Q: The target is a thioredoxin-like [2Fe-2S] ferredoxin from Eubacteriales.

Target sequence: MKVSICIGSACHLKGSRDVIRILQELVASHGLEGKVNLTGAFCSGNCRKGVCVTIDDQPEIYSVKPETAQAFFEEQVLTRV

Starting minibinder: SNFSFEFEMEGFTIYIYPNEDGTFTFRIEFDGELVAEFTIPDDTDDDDELIDKLIDIAEKLEDFIKENHEKYKDNPEEFVNAIVDFIKRIAQ

Backbone model:
Amino acid sequence: MKVSICIGSACHLKGSRDVIRILQELVASHGLEGKVNLTGAFCSGNCRKGVCVTIDDQPEIYSVKPETAQAFFEEQVLTRV
Amino acid sequence: SNFSFEFEMEGFTIYIYPNEDGTFTFRIEFDGELVAEFTIPDDTDDDDELIDKLIDIAEKLEDFIKENHEKYKDNPEEFVNAIVDFIKRIAQ
């Protein structure tokens, strides 16, 4: 499973580094390093009120903040592993 | 430290991933074909520094490709060489 996190300039200002770090720690603490791959990417300017995150090649774009990253992981990542 | 980076710009897709031995692999595709692959040593021992370094490299590389794609538009092989040289300069 590939989780793509936008790291473009607009998303960087909205906390993409913190989102990446939190998700990385959650993947490690759940022993999912072999199943969940975190990938940085540039989004096409679809930055809204959070960091753009996508899963695999699915069309849905999640808006994730550092403070909601754990909920995103539990609801969208853990449910797919 | 299972974070990697991938972006696509001007027909290039660039992948950057850390290896278990403390190196980074850069893989460059153009129009879906592999055109370069090389590994650079990394002496960063802090996960937070590693993420910041990858973001910094990716941002500089995006700017480089944007600034130079028109100049090399009819000569993609030369552009690949320029990209590889640029990466090696900024990844120290």
């Amino acid at each position: 499973m590939k989780v793509s996190i936008c790291i473009g300039s607009a998303c960087h200002l909205k906390g993409s580094r913190d989102v990446i770090r939190i998700l990385q720690e959650l993947v490690a603490s759940h022993g999912l390093e072999g199943k969940v791959n975190l990938t940085g990417a540039f989004c096409s300017g679809n930055c809204r009120k959070g960091v753009c995150v996508t899963i695999d090649d699915q069309p849905e774009i999640y808006s994730v903040k550092p403070e909601t990253a754990q909920a995103f992981f539990e609801e969208q990542v853990l449910t797919r592993v | 430290s299972n974070f990697s980076f991938e972006f696509e710009m001007e027909g290039f897709t660039i992948y950057i991933y850390p290896n278990e031995d403390g190196t980074f692999t850069f893989r460059i595709e153009f129009d879906g074909e592999l055109v370069a692959e090389f590994t650079i040593p990394d002496d960063t021992d802090d996960d937070d520094e590693l993420i910041d370094k990858l973001i910094d490299i990716a941002e500089k590389l995006e700017d480089f490709i944007k600034e130079n794609h028109e100049k090399y538009k009819d000569n993609p092989e030369e552009f690949v060489n320029a990209i590889v040289d640029f990466i090696k300069r900024i990844a120290q």

A: Every structure and outcome here is a computed prediction, not a laboratory measurement.

Q: The first round changes binder Glu6 to Asn and Ile51 to Tyr. Glu6, on the first strand, forms a salt bridge with target Lys2 and pairs backbones with target Gly40. Ile51, on the first helix, rests against target Ile20. Does the predicted grip weaken or strengthen?

A: It weakens, and the starting design remains the incumbent. The model cannot place this variant with confidence. Asn lacks the charge for a salt bridge and Tyr is bulkier than Ile, so either could be responsible.

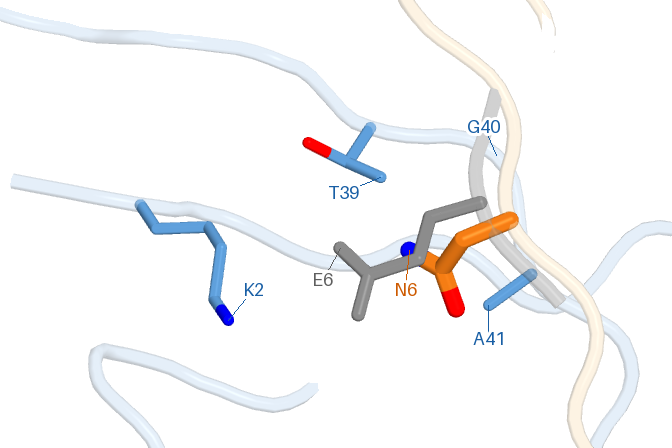
Binder Glu6 to Asn is shown near target Lys2 and Gly40, with the old side chain gray, the new one orange and target residues blue. The close-ups each come from a single predicted structure, whose polar contacts are dashed; only those that persist from model to model count as bonds in the text.

Q: Next, binder Ser4 goes to Phe and Glu6 to Leu. Ser4 makes backbone hydrogen bonds with target Leu38 and Gly40, while Glu6 reaches target Lys2. Does this help, hurt or leave predicted binding alone?

A: It hurts, and again no reliable placement emerges. Hydrophobic side chains may suit this polar strand edge poorly, though the two effects cannot be separated.

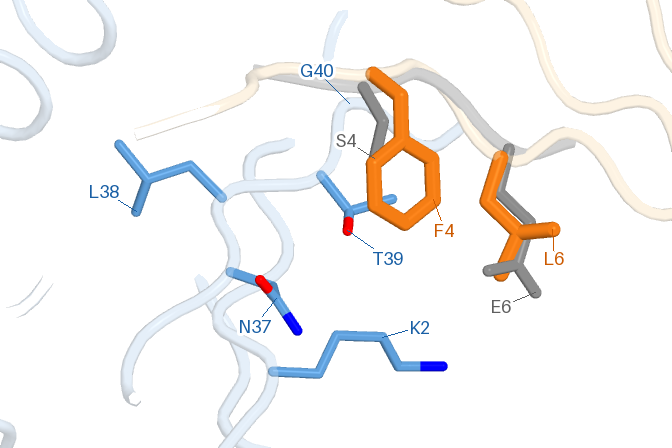
Binder Ser4 to Phe and Glu6 to Leu appear with target Lys2, Leu38, Thr39 and Gly40.

Q: On the binder's helix, Asp48 goes to Glu and Ala58 to Glu. Asp48 has a salt bridge with target Arg21, and Ala58 lies against target Phe42. Is modelled binding tighter, looser or the same?

A: Looser, with no dependable bound structure. The first change keeps its charge, so the likelier suspect is the second, which puts a long, charged side chain beside an aromatic ring.

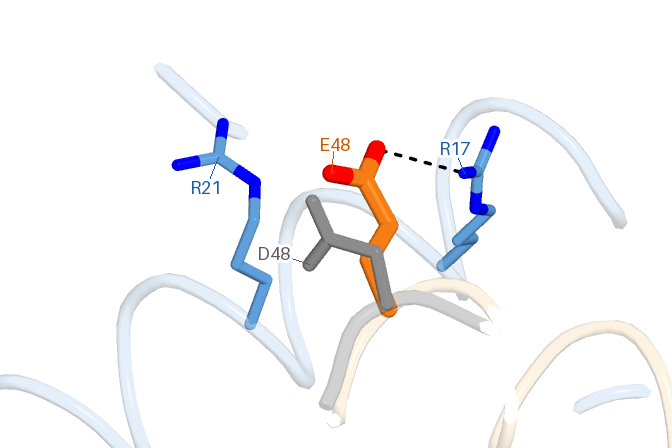
Binder Asp48 to Glu is drawn with target Arg17 and Arg21.

Q: Now binder Asp48 to Glu comes with Glu62 to Met. Asp48 pairs with target Arg21, and Glu62 touches target Phe42. Is the variant expected to bind more tightly or more loosely than the incumbent?

A: Neither; it is predicted to bind about as well and is not kept. Glu48 preserves the salt bridge, and Met62 meets target Phe42, as binder Glu59 now does. Since Glu48 seems tolerated, Glu58 probably caused the previous loss.

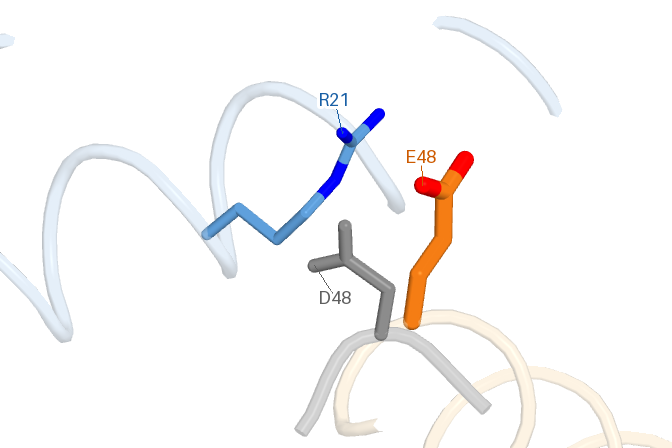
Binder Asp48 to Glu is shown beside target Arg21.

Q: Take binder Glu59 to Arg and Glu62 to His, both on the helix. Glu59 only grazes target Ile7, Ser9, His12 and Phe42, and Glu62 touches that Phe42. Does predicted affinity fall?

A: No, it rises greatly, and this becomes the incumbent. Arg59 hydrogen bonds to target His12 and the backbone of target Ile7, and lies against His12 and Phe42. His62 retains the Phe42 contact, while binder Ile51 shifts from target Ile20 to Arg17. Arg can donate hydrogen bonds where Glu cannot, which plausibly explains the gain, but this round alone cannot divide the credit.

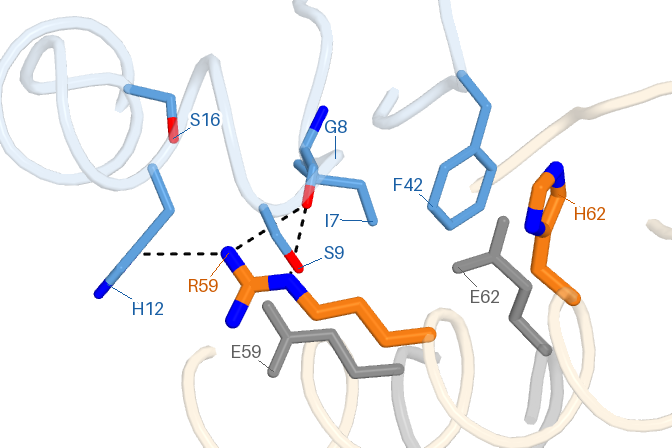
Binder Glu59 to Arg and Glu62 to His appear with target Ile7, His12 and Phe42.

Q: Binder Arg59, with its bonds to target Ile7 and His12, now goes to Ile. How is predicted binding affected?

A: Negatively, so Arg stays. Ile59 makes hydrophobic contact with target Ile7, Leu13 and Phe42, but its side chain cannot hydrogen bond. This single change suggests that Arg59 matters in its own right and that nonpolar contact does not replace its polar tip.

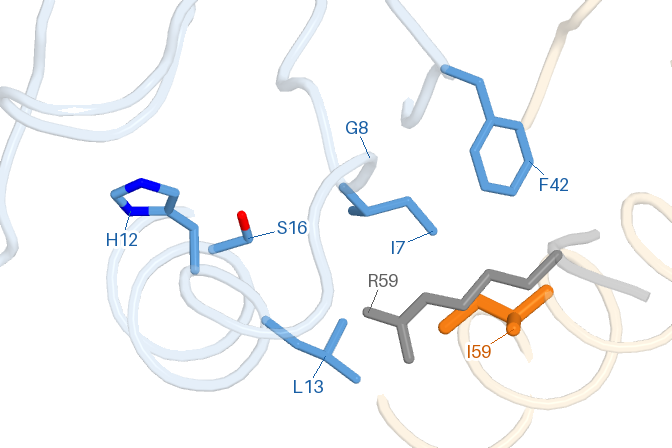
Binder Arg59 to Ile is drawn among target Ile7, His12, Leu13 and Phe42.

Q: On the binder's strand, Phe5 goes to Trp and Glu6 to Arg. Phe5 touches target Ile7 and Gly40, and Glu6 pairs with target Lys2. Does the modelled grip weaken or strengthen?

A: It weakens sharply. Trp5 additionally reaches target Ile20. Arg6 keeps the backbone pairing but loses the salt bridge, and binder Arg59 loses its bond to target His12. A positive charge facing Lys2 and crowding by the larger ring could both contribute.

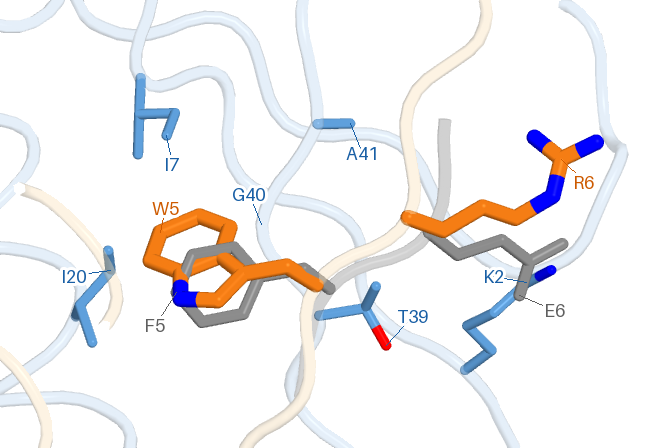
Binder Phe5 to Trp and Glu6 to Arg are shown with target Lys2, Ile7, Ile20 and Gly40.

Q: Consider binder Glu6 to Tyr and Asp48 to Ser. In the incumbent, these form salt bridges with target Lys2 and Arg17, respectively. Helpful, harmful or neutral in the prediction?

A: Very harmful. Tyr6 still pairs backbones with target Gly40, and Ser48 only brushes target Arg17. Neither acid's salt bridge survives, which probably accounts for the drop, although the share of each is unknown.

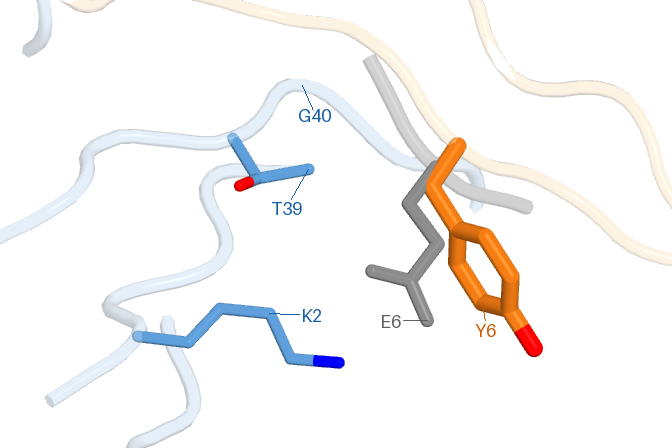
Binder Glu6 to Tyr appears with target Lys2, Thr39 and Gly40.

Q: Binder Ser4 goes to Asp and Ile51 to Leu. Ser4 pairs backbones with target Leu38 and Gly40, and Ile51 leans on target Arg17. Is computed binding tighter, looser or the same?

A: About the same, so the incumbent holds. Asp4 keeps the pairing and hydrogen bonds to target Asn37 and Thr39, while Leu51 meets target Ile20 and Arg21 instead. Both positions seem to accept modest substitutions, unless a gain and a loss cancel.

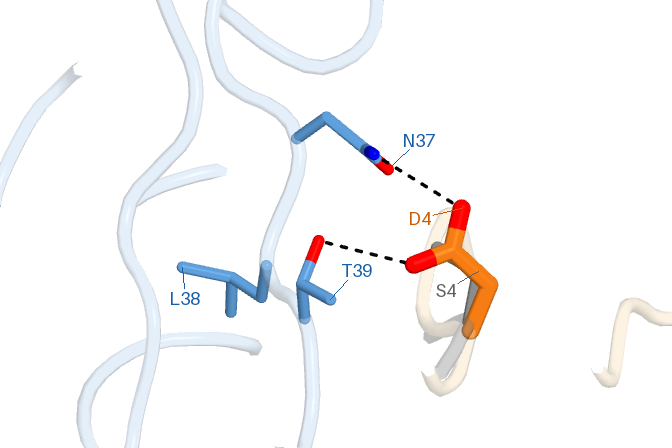
Binder Ser4 to Asp is drawn beside target Asn37, Leu38 and Thr39.

Q: Binder Phe5, against target Ile7 and Gly40, goes to Val. Should the variant bind more tightly or more loosely than the incumbent?

A: More tightly, by the prediction, and Val5 is carried forward. It touches target Gly40 but loses Ile7, so the contacts do not explain the gain. Perhaps a smaller, beta-branched residue, a type that favors strands, lets the paired edges settle better.

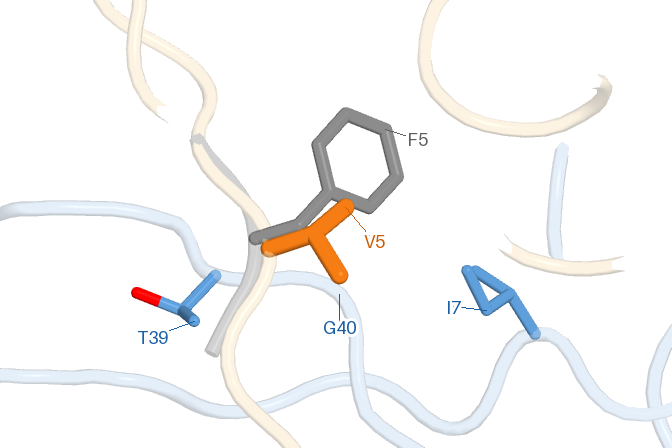
Binder Phe5 to Val is shown with target Ile7, Thr39 and Gly40.

Q: Binder Ala58, next to target Phe42, goes to Ser. Does that reduce predicted affinity?

A: No, it seems steady, and Ala stays. Ser58 still touches Phe42. Elsewhere, binder Asn2 bonds to the backbone of target Glu33 and binder Val5 reaches target Ile7, without evident benefit. Ser is nearly as small as Ala, which may be why it fits where Glu apparently does not.

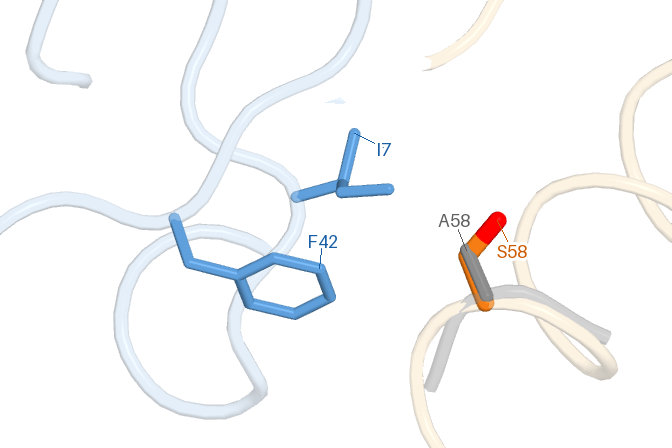
Binder Ala58 to Ser appears with target Ile7 and Phe42.

Q: Binder Asp47, on the helix, has no lasting contact with the target. How does changing it to Glu affect modelled binding?

A: It doesn't, really, and the change is dropped. Glu47 just skims target Gln24, probably too peripheral a contact to matter.

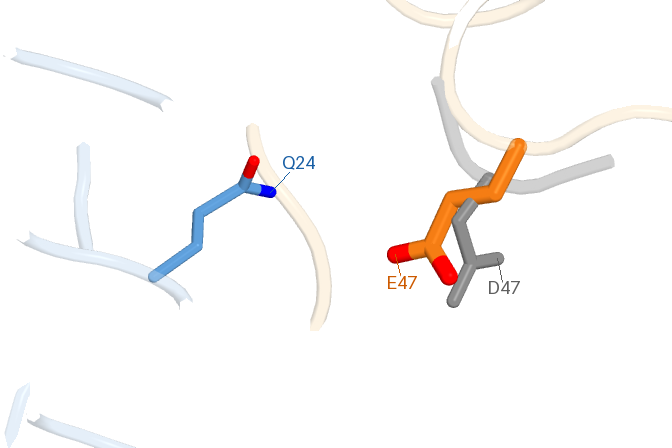
Binder Asp47 to Glu is drawn near target Gln24.

Q: Binder Phe7 goes to Ile and Phe24 to Leu. Phe7, on the first strand, touches target Phe42, while Phe24, on the third, makes no sustained target contact. Is the predicted grip weaker or stronger?

A: Stronger, and both changes enter the incumbent. Binder Ile7 still meets target Phe42, and Leu24 remains off the interface. The contacts offer no explanation; the binder's own packing may improve, and neither change can claim the gain alone.

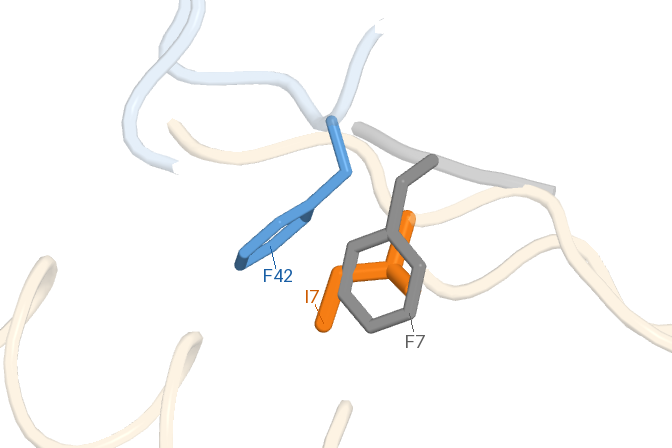
Binder Phe7 to Ile is shown against target Phe42.

Q: Now binder Arg59 goes to Glu and His62 to Gln. Both touch target Phe42, and Arg59 also bonds to target Ile7 and His12. Does this help or hurt predicted binding, or neither?

A: It hurts badly. Both new residues meet Phe42, but the hydrogen bonds from position 59 vanish, as does the one between binder Ser4 and target Thr39. That fits the earlier loss with Ile59, though Gln62 may contribute too.

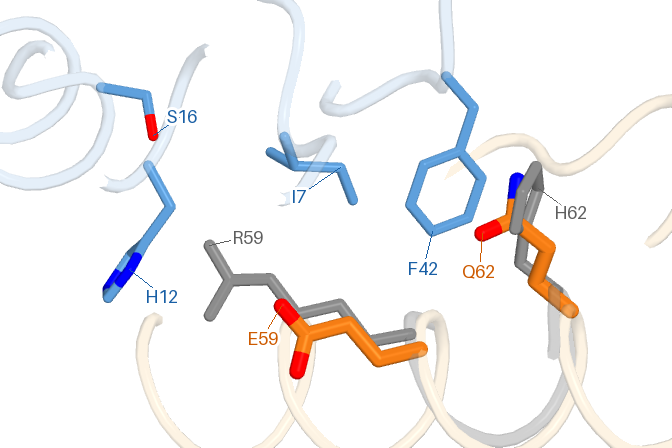
Binder Arg59 to Glu and His62 to Gln appear with target Ile7, His12 and Phe42.

Q: Binder Val5, now only lightly touching target Thr39 and Gly40, goes to Ile. Tighter, looser or the same in the model?

A: Essentially the same, so Val remains. Ile5 sits against Gly40. Both residues are beta-branched and smaller than Phe, which may be what this position prefers.

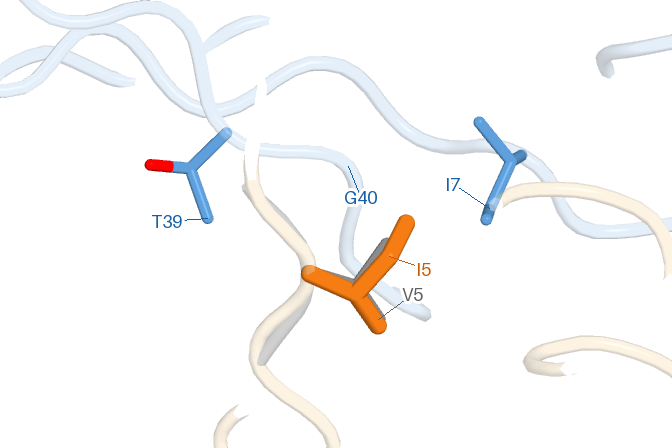
Binder Val5 to Ile is drawn with target Ile7, Thr39 and Gly40.

Q: Binder Phe3 goes to Val and Asp48 to Ser. Phe3, in a loop, covers target Ile20, Leu38, Thr39 and Gly40, and Asp48 has its salt bridge with target Arg17. Is binding expected to be tighter or looser than the incumbent's?

A: Looser, in the prediction. Val3 touches target Ile20, Gln24 and Leu38 but misses Thr39 and Gly40. Ser48 hydrogen bonds to target Arg21 instead, and binder Arg59 loses its bond to target His12. New contacts from binder Asn2 do not compensate. Losing the ring, the charge or both could be the cause.

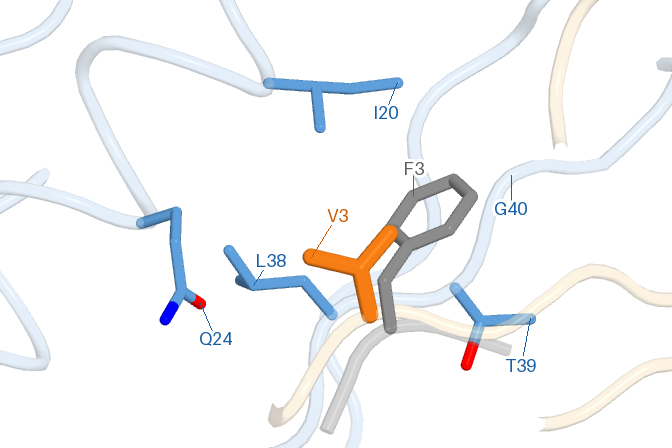
Binder Phe3 to Val is shown among target Ile20, Gln24, Leu38, Thr39 and Gly40.

Q: Which design is best overall?

A: The incumbent from round thirteen, carrying Phe5 to Val, Phe7 to Ile, Phe24 to Leu, Glu59 to Arg and Glu62 to His. Its interface is modelled with confidence, and it is predicted to bind far better than the start.

Final sequence: SNFSVEIEMEGFTIYIYPNEDGTLTFRIEFDGELVAEFTIPDDTDDDDELIDKLIDIARKLHDFIKENHEKYKDNPEEFVNAIVDFIKRIAQ

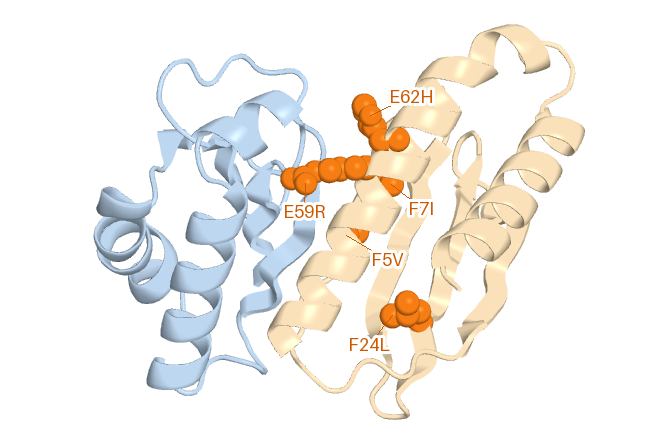
The final complex shows the target in pale blue and the binder in pale orange, with side chains that differ from the start as orange spheres.

Q: What does this target want from a binder?

A: The predictions favor a strand that pairs, through binder positions 4 and 6, with the backbone of target Leu38 and Gly40. Along it they favor small, polar Ser or Asp at 4, Val or Ile at 5, and Glu at 6 facing target Lys2. Just before it, Phe3 covers the patch around target Ile20 and Leu38.

On the binder's helix, the clearest preference is Arg59, bonding to target His12 and the backbone of target Ile7. Acidic residues at 48 and 52 complement target Arg17, with aliphatic residues at 51 and 55 alongside. Target Phe42 is surrounded by binder Ile7, Arg59, His62 and a small residue at 58.

The predictions argue against replacing Arg59 with Ile or Glu. They also discourage removing the charge at 6 or 48, shrinking Phe3, and putting bulky residues at 4, 5, 51 or 58, though those warnings rest largely on paired changes and are less certain.